Interviewer: What is the target?

Designer: A LytTR family DNA-binding domain protein from Limosilactobacillus, possibly just one domain of it. The binder is a nanobody. Read every effect on binding as a prediction drawn from modeled structures, with nothing measured.

Interviewer: Here are the sequences, each numbered sequentially.

Target: MNVNFSNILYISTTKFPHKLKIVTSNGQGEFSGDIKTIEQNYPLFFKASQSSLINLQNVETINTKKRLIKFSNNDYLKYSRSRSKELNNLYKSSQ

Starting nanobody: EVQLLESGGGLVQPGGSLRLSCAASGRTSSIFIMAWFRQAPGKERELVSEISDDGITRYADSVKGRFTISRDNSKNTLYLQMNSLKPEDTAVYYCNALDLSDDKLSEYWGQGTLVTVSS

Predicted structure:
Amino acid sequence: MNVNFSNILYISTTKFPHKLKIVTSNGQGEFSGDIKTIEQNYPLFFKASQSSLINLQNVETINTKKRLIKFSNNDYLKYSRSRSKELNNLYKSSQ
Amino acid sequence: EVQLLESGGGLVQPGGSLRLSCAASGRTSSIFIMAWFRQAPGKERELVSEISDDGITRYADSVKGRFTISRDNSKNTLYLQMNSLKPEDTAVYYCNALDLSDDKLSEYWGQGTLVTVSS
Repeated sequence: MNVNFSNILYISTTKFPHKLKIVTSNGQGEFSGDIKTIEQNYPLFFKASQSSLINLQNVETINTKKRLIKFSNNDYLKYSRSRSKELNNLYKSSQ
Repeated sequence: EVQLLESGGGLVQPGGSLRLSCAASGRTSSIFIMAWFRQAPGKERELVSEISDDGITRYADSVKGRFTISRDNSKNTLYLQMNSLKPEDTAVYYCNALDLSDDKLSEYWGQGTLVTVSS
């Protein structure tokens, strides 16, 4: 099955240490890793919080009052206050 | 399952240019990011540039305007054009590929190619 970057919605932590979840438009998977290393190595992903990396291409809406990102699959992620300015700037530029 | 082979490294004077290549083989159809990293002696490996399968690029600040990443999907080959080279660009350059197949994320690394910029 071919996967491209545009199909990836986000990567997030799980309840298990060093196990991450990747969510795509077609499904999800789990793998060993940590958010910081992936952010450092692959800045095409945007770090939304200590627990999550997102693909800005797949953000449907941003609620700035609640700090929630909605994706096309109706999942939501909360972003940290420290990321608000950069997220809003990058999201506006990608529109 | 994916093999990466870098080439094009060598000795060059400051201000010179080199073009690195990385040939990908094996099951390459699920690779969605390719990247160049480098590691200078005594330093940690750092990202130089990356490109998504749909052409979105990013560059480290230290190389912006001097280096250009590109990809030829028909040849499964990643390139790094390095212009205006400086002694601080001296490092082993590694090709990297990020693959998502069967909902499993996998990283692949090449063996590296040495670039020496010597005044």

Where is the site?

Designer: It spans the target's N-terminal stretch around Phe5, strand residues Ile22 and Phe31, and a helix leading into the loop with Tyr42, Pro43 and Leu44.

Interviewer: Take I56R in CDR2. The binder's Ile56 lies against the target's Phe5, Leu44 and Gln57.

Designer: Predicted binding is about unchanged. Arginine keeps Phe5, loses Leu44 and hydrogen-bonds to Gln57, perhaps an even trade. Isoleucine stays.

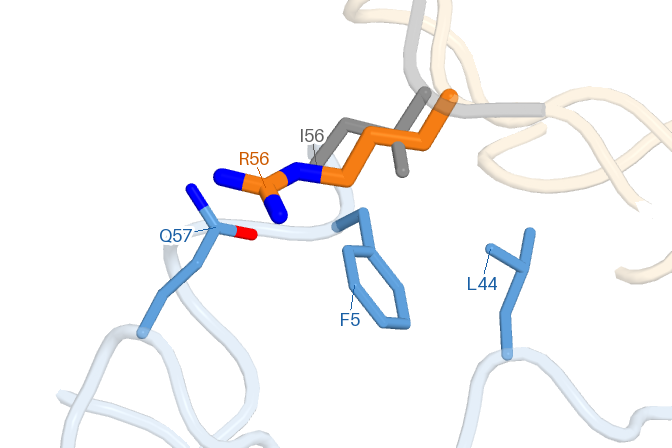
I56R beside Phe5, Leu44 and Gln57, with the old side chain gray, the new one orange and target residues blue. Only one of the repeated predictions is pictured each time, with dashes for its possible hydrogen bonds; a bond that most other predictions lack is treated as absent in the text.

Interviewer: And S30E in CDR1? Serine only grazes the target's Met1, Asn2 and Val3.

Designer: The predicted effect is negative. Glutamate hydrogen-bonds to Val3's backbone, so the contacts don't explain the loss.

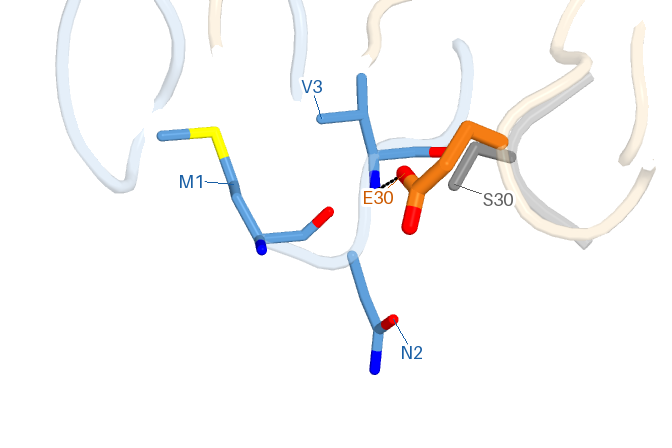
S30E with target Met1, Asn2 and Val3.

Interviewer: What about E107R in CDR3, where glutamate touches and hydrogen-bonds to the target's Tyr42?

Designer: That mutant is predicted to bind far more weakly, and its placement is unreliable. Arginine probably cannot replace glutamate as an acceptor for the tyrosine hydroxyl.

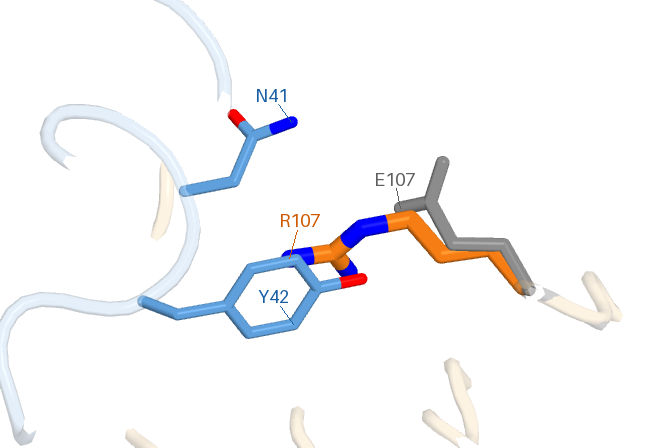
E107R laid onto the earlier design's pose, with target Asn41 and Tyr42.

Interviewer: In CDR2, Asp53 rests on the target's Asn4 and hydrogen-bonds to Phe5's backbone. What does D53E do?

Designer: The predicted effect is strongly negative, with no trustworthy arrangement of the complex. The charge is the same, so the extra length may be responsible.

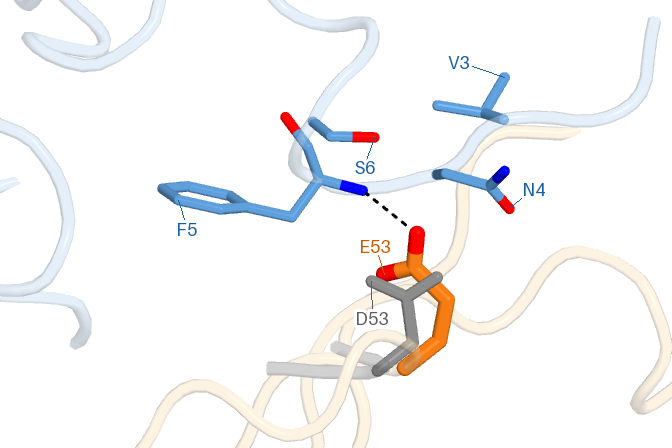
D53E with target Val3, Asn4, Phe5 and Ser6.

Interviewer: How about I31G? This CDR1 isoleucine hardly reaches the target's Val3.

Designer: The mutant is predicted to bind much more weakly, though its position is uncertain. So little contact can't explain that; glycine may leave CDR1 too flexible.

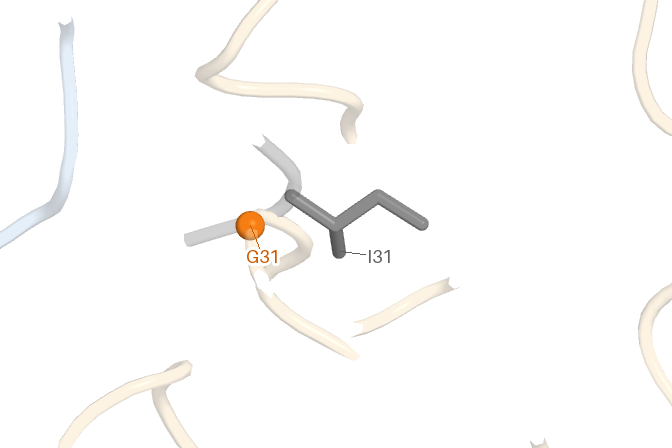
Close-up of I31G, with no target residue near enough to draw.

Interviewer: Consider E50V in CDR2. Glutamate sits against the target's Tyr42, Pro43 and Leu44, hydrogen-bonding to Leu44's backbone.

Designer: The predicted effect is large and positive, making this the best design so far. Valine gives up the hydrogen bond but still meets Pro43 and Leu44, and the binder's Phe32 gains Val3. Burying a charge against this greasy patch probably costs more than the bond repays.

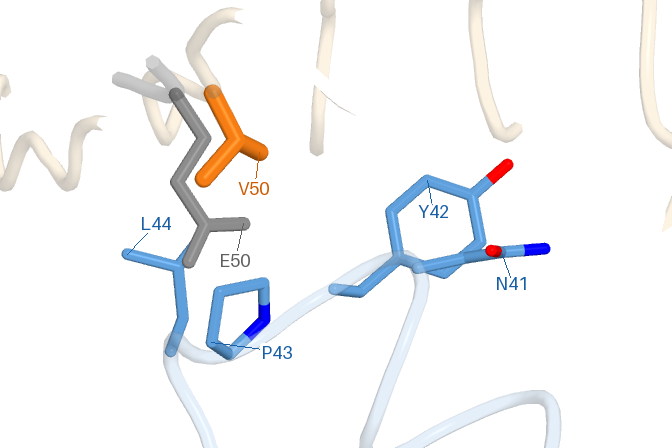
E50V with target Asn41, Tyr42, Pro43 and Leu44.

Interviewer: With Val50 in place, what about D53E? Aspartate still meets the target's Asn4 and Phe5's backbone.

Designer: It is predicted to bind more weakly than the best design so far. Glutamate keeps both contacts and also leans on Phe5, so no lost contact explains it. Both backgrounds suggest that the shorter acid fits better.

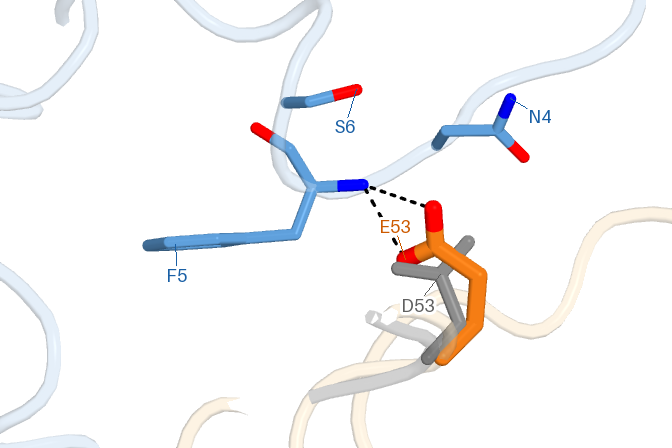
D53E with target Asn4, Phe5 and Ser6.

Interviewer: And L100A in CDR3, where leucine contacts the target's Val3 and Ile22?

Designer: This mutant is predicted to bind much more tightly and becomes the best design so far, keeping Val50. Alanine touches Val3 and Phe31. The binder's Leu105 shifts from Phe31 to Ile22, and both it and Asp103 form backbone hydrogen bonds with the target's Ser32. Removing bulk apparently lets CDR3 settle along the target's strand.

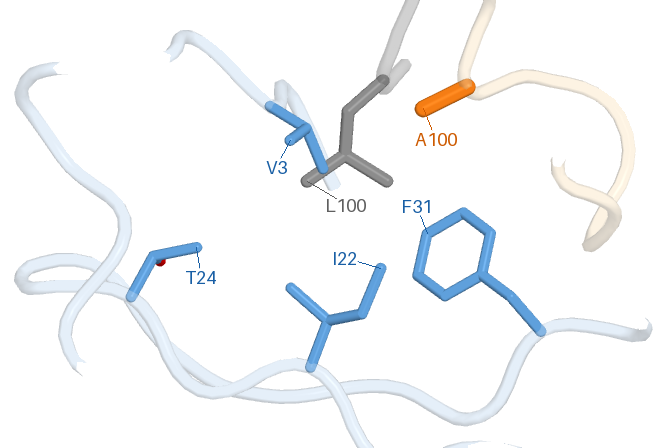
L100A with target Val3, Ile22, Thr24 and Phe31.

Interviewer: The binder's Leu105 now touches the target's Ile22 and Ile38, besides bonding to Ser32. What of L105I?

Designer: Here the predicted effect is negative. Isoleucine meets Ile22 and Phe31 but misses Ile38, and both backbone bonds to Ser32 vanish. The changed shape seems to pull CDR3 off the strand.

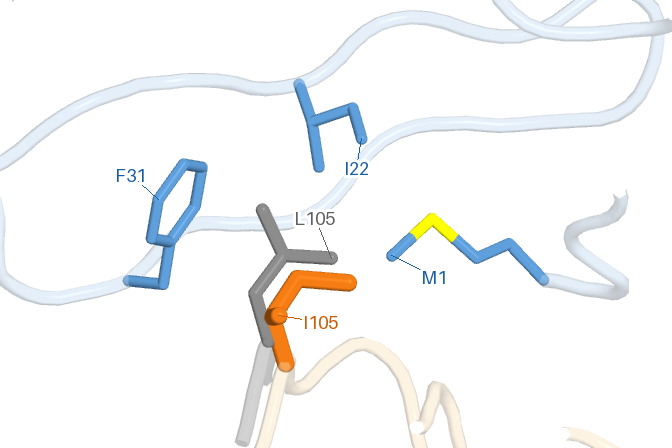
L105I with target Met1, Ile22 and Phe31, the old binder laid onto the new pose.

Interviewer: What about T57L in CDR2? Threonine just brushes the target's Leu44.

Designer: The predicted effect is neutral, so threonine stays. Leucine is equally peripheral, and although the binder's Arg58 gains a hydrogen bond to Pro43's backbone, no benefit shows.

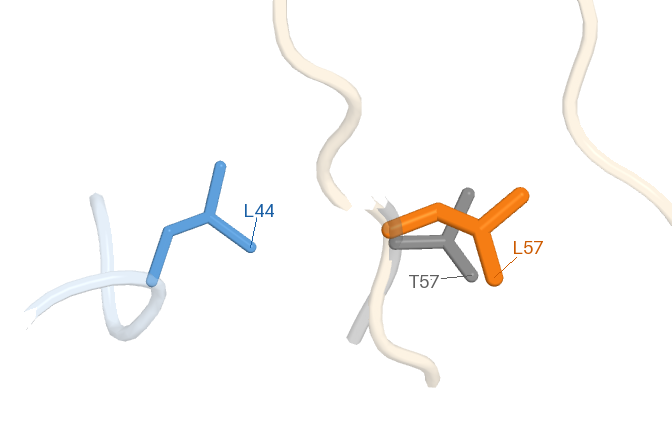
T57L with target Leu44.

Interviewer: Ser52, in CDR2, lies against the target's Phe5. How does S52L fare?

Designer: It is predicted to bind far more weakly. Leucine reaches Phe5 and Leu44, but the binder's Ile33 loses Phe45, Val50 loses Pro43, and Ile56 loses Phe5. The bulk probably wedges those neighbors away.

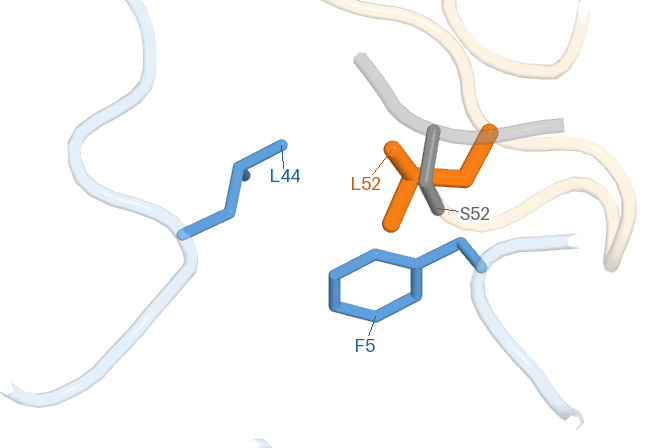
S52L with target Phe5 and Leu44.

Interviewer: And L98A, where the CDR3 leucine rests on the target's Tyr42?

Designer: A large negative effect is predicted. Alanine still touches Tyr42, but both backbone bonds to Ser32 disappear, and the binder's Leu105 leaves Ile38. Leu98 may brace the loop as well as cover the ring.

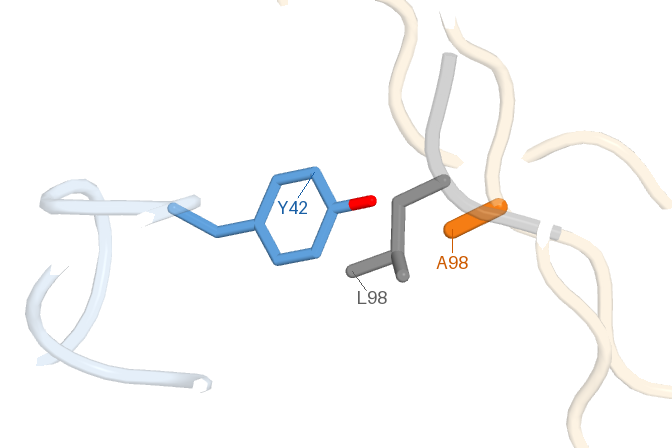
L98A with target Tyr42.

Interviewer: What does S52I do to that serine beside the target's Phe5?

Designer: The predicted effect is strongly negative. Isoleucine touches Phe5 and the binder's Asp53 gains hydrogen bonds to Ser6, yet the Ile33 contact with Phe45 and the Val50 contact with Pro43 go, just as with leucine. Space here looks tight.

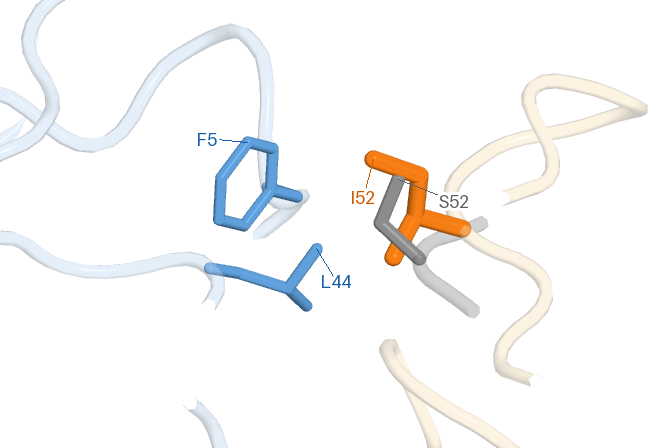
S52I with target Phe5 and Leu44.

Interviewer: Asp103 in CDR3 bonds to the target's Ser32, backbone to backbone. What about D103R?

Designer: Predicted binding holds steady, and aspartate stays. Arginine preserves that bond, which suggests the charge matters little.

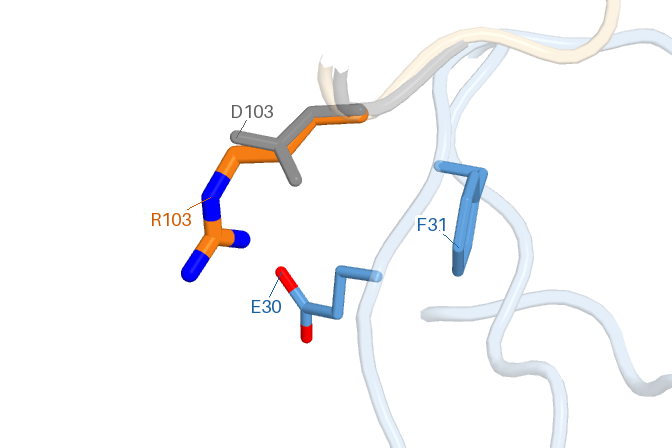
D103R with target Glu30 and Phe31.

Interviewer: And D103I, at that same link to Ser32?

Designer: That one is predicted to bind more weakly. Isoleucine lies against the target's Met1, Gly27, Gln28 and Gly29 instead, and both Ser32 bonds are lost. A branched hydrophobic side chain may draw the loop elsewhere.

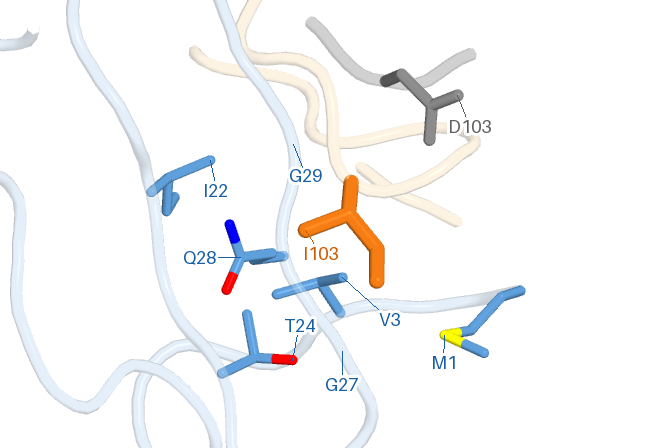
D103I with target Met1, Val3, Ile22, Thr24, Gly27, Gln28 and Gly29, the old binder laid onto the new pose.

Interviewer: How about L105M, replacing the leucine that meets the target's Ile22, Ile38 and Ser32?

Designer: The predicted effect is negative and large. Methionine settles on Phe31, abandoning both isoleucines, and the Ser32 bonds break. As with L105I, hydrophobicity without leucine's shape appears insufficient.

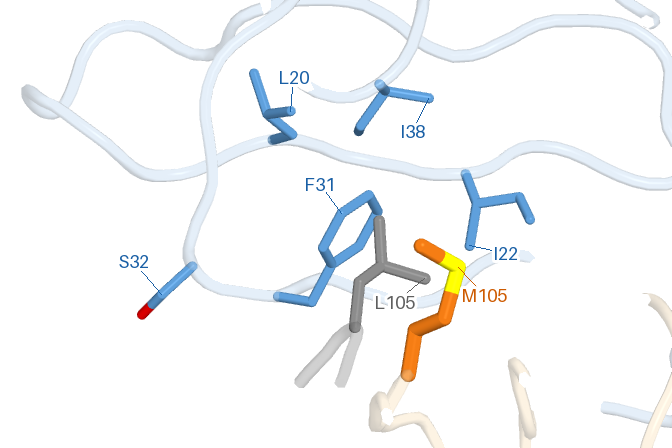
L105M with target Leu20, Ile22, Phe31, Ser32 and Ile38.

Interviewer: And K104S in CDR3? Lysine leans on the target's Ser32.

Designer: No real change is predicted, so lysine remains. Serine only skims Phe31 and Ser32, but the backbone bonds on either side survive, so this side chain seems dispensable.

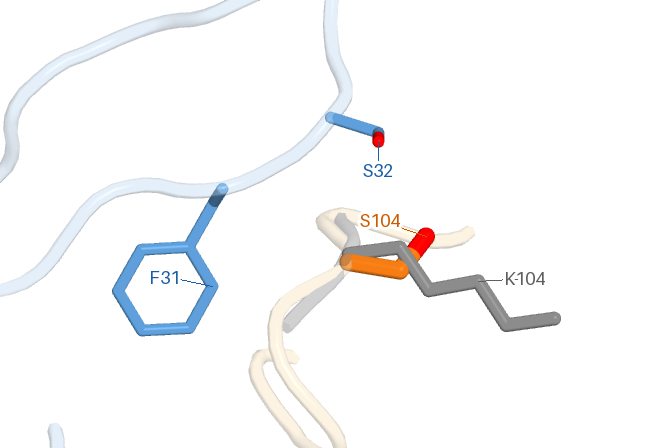
K104S with target Phe31 and Ser32.

Interviewer: The binder's Ile56 now touches the target's Phe5 and Gln57. What does I56V do?

Designer: It is predicted to bind about as tightly, and isn't adopted. Valine keeps Phe5 and drops Gln57, a contact that apparently adds little.

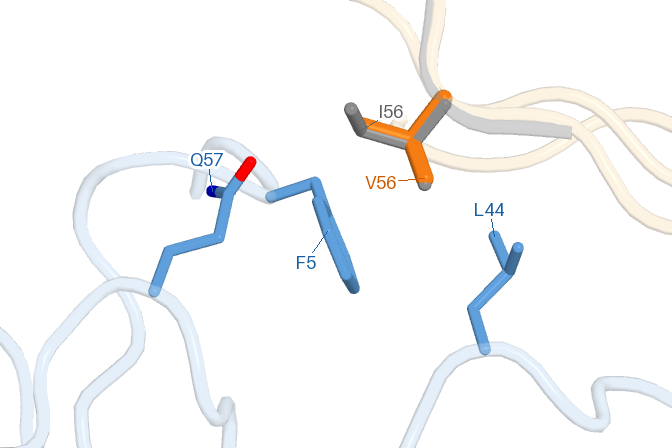
I56V with target Phe5, Leu44 and Gln57.

Interviewer: And I56E, against the same Phe5 and Gln57?

Designer: The predicted effect is neutral, leaving isoleucine in place. Glutamate keeps both contacts. Every substitution tried here retains Phe5, perhaps with any charged tip left in solvent.

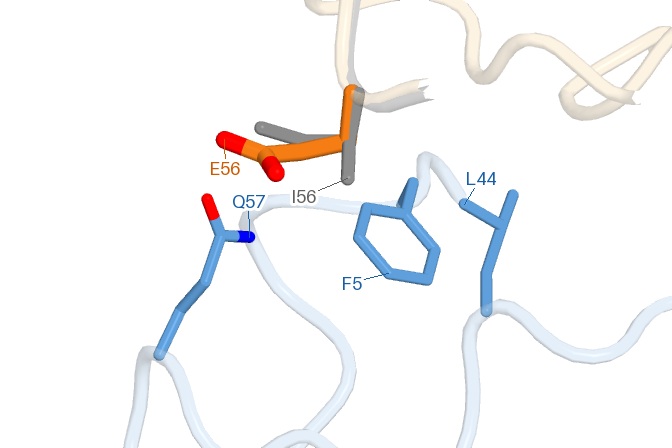
I56E with target Phe5, Leu44 and Gln57.

Interviewer: Which design comes out best overall?

Designer: The one carrying E50V and L100A, which has a confidently modeled interface and is predicted to bind far more tightly than the starting nanobody.

Its sequence: EVQLLESGGGLVQPGGSLRLSCAASGRTSSIFIMAWFRQAPGKERELVSVISDDGITRYADSVKGRFTISRDNSKNTLYLQMNSLKPEDTAVYYCNALDASDDKLSEYWGQGTLVTVSS

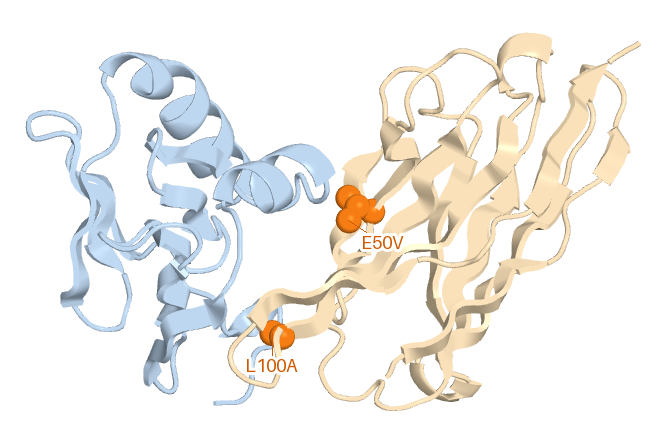
The whole final complex, target pale blue and binder pale orange, with side chains that differ from the start as orange spheres.

Interviewer: So what does this target want from a binder?

Designer: The predictions favor nonpolar cover for the target's Tyr42, Pro43 and Leu44, from the binder's Ile33, Val50 and Leu98, with Glu107 and Asn96 hydrogen-bonding to the tyrosine. Near the target's Phe5, they favor a small residue at binder position 52 and the short Asp53. In CDR3, they favor a small Ala100 and leucine at 105, reaching the target's Ile22 and Ile38 while the loop's backbone pairs with Ser32.

Binder positions 56, 57 and 104 look tolerant. The predictions argue against glutamate at 30, 50 or 53, glycine at 31, bulk at 52 or 100, alanine at 98, arginine at 107, and anything that pulls CDR3 away from the target's strand.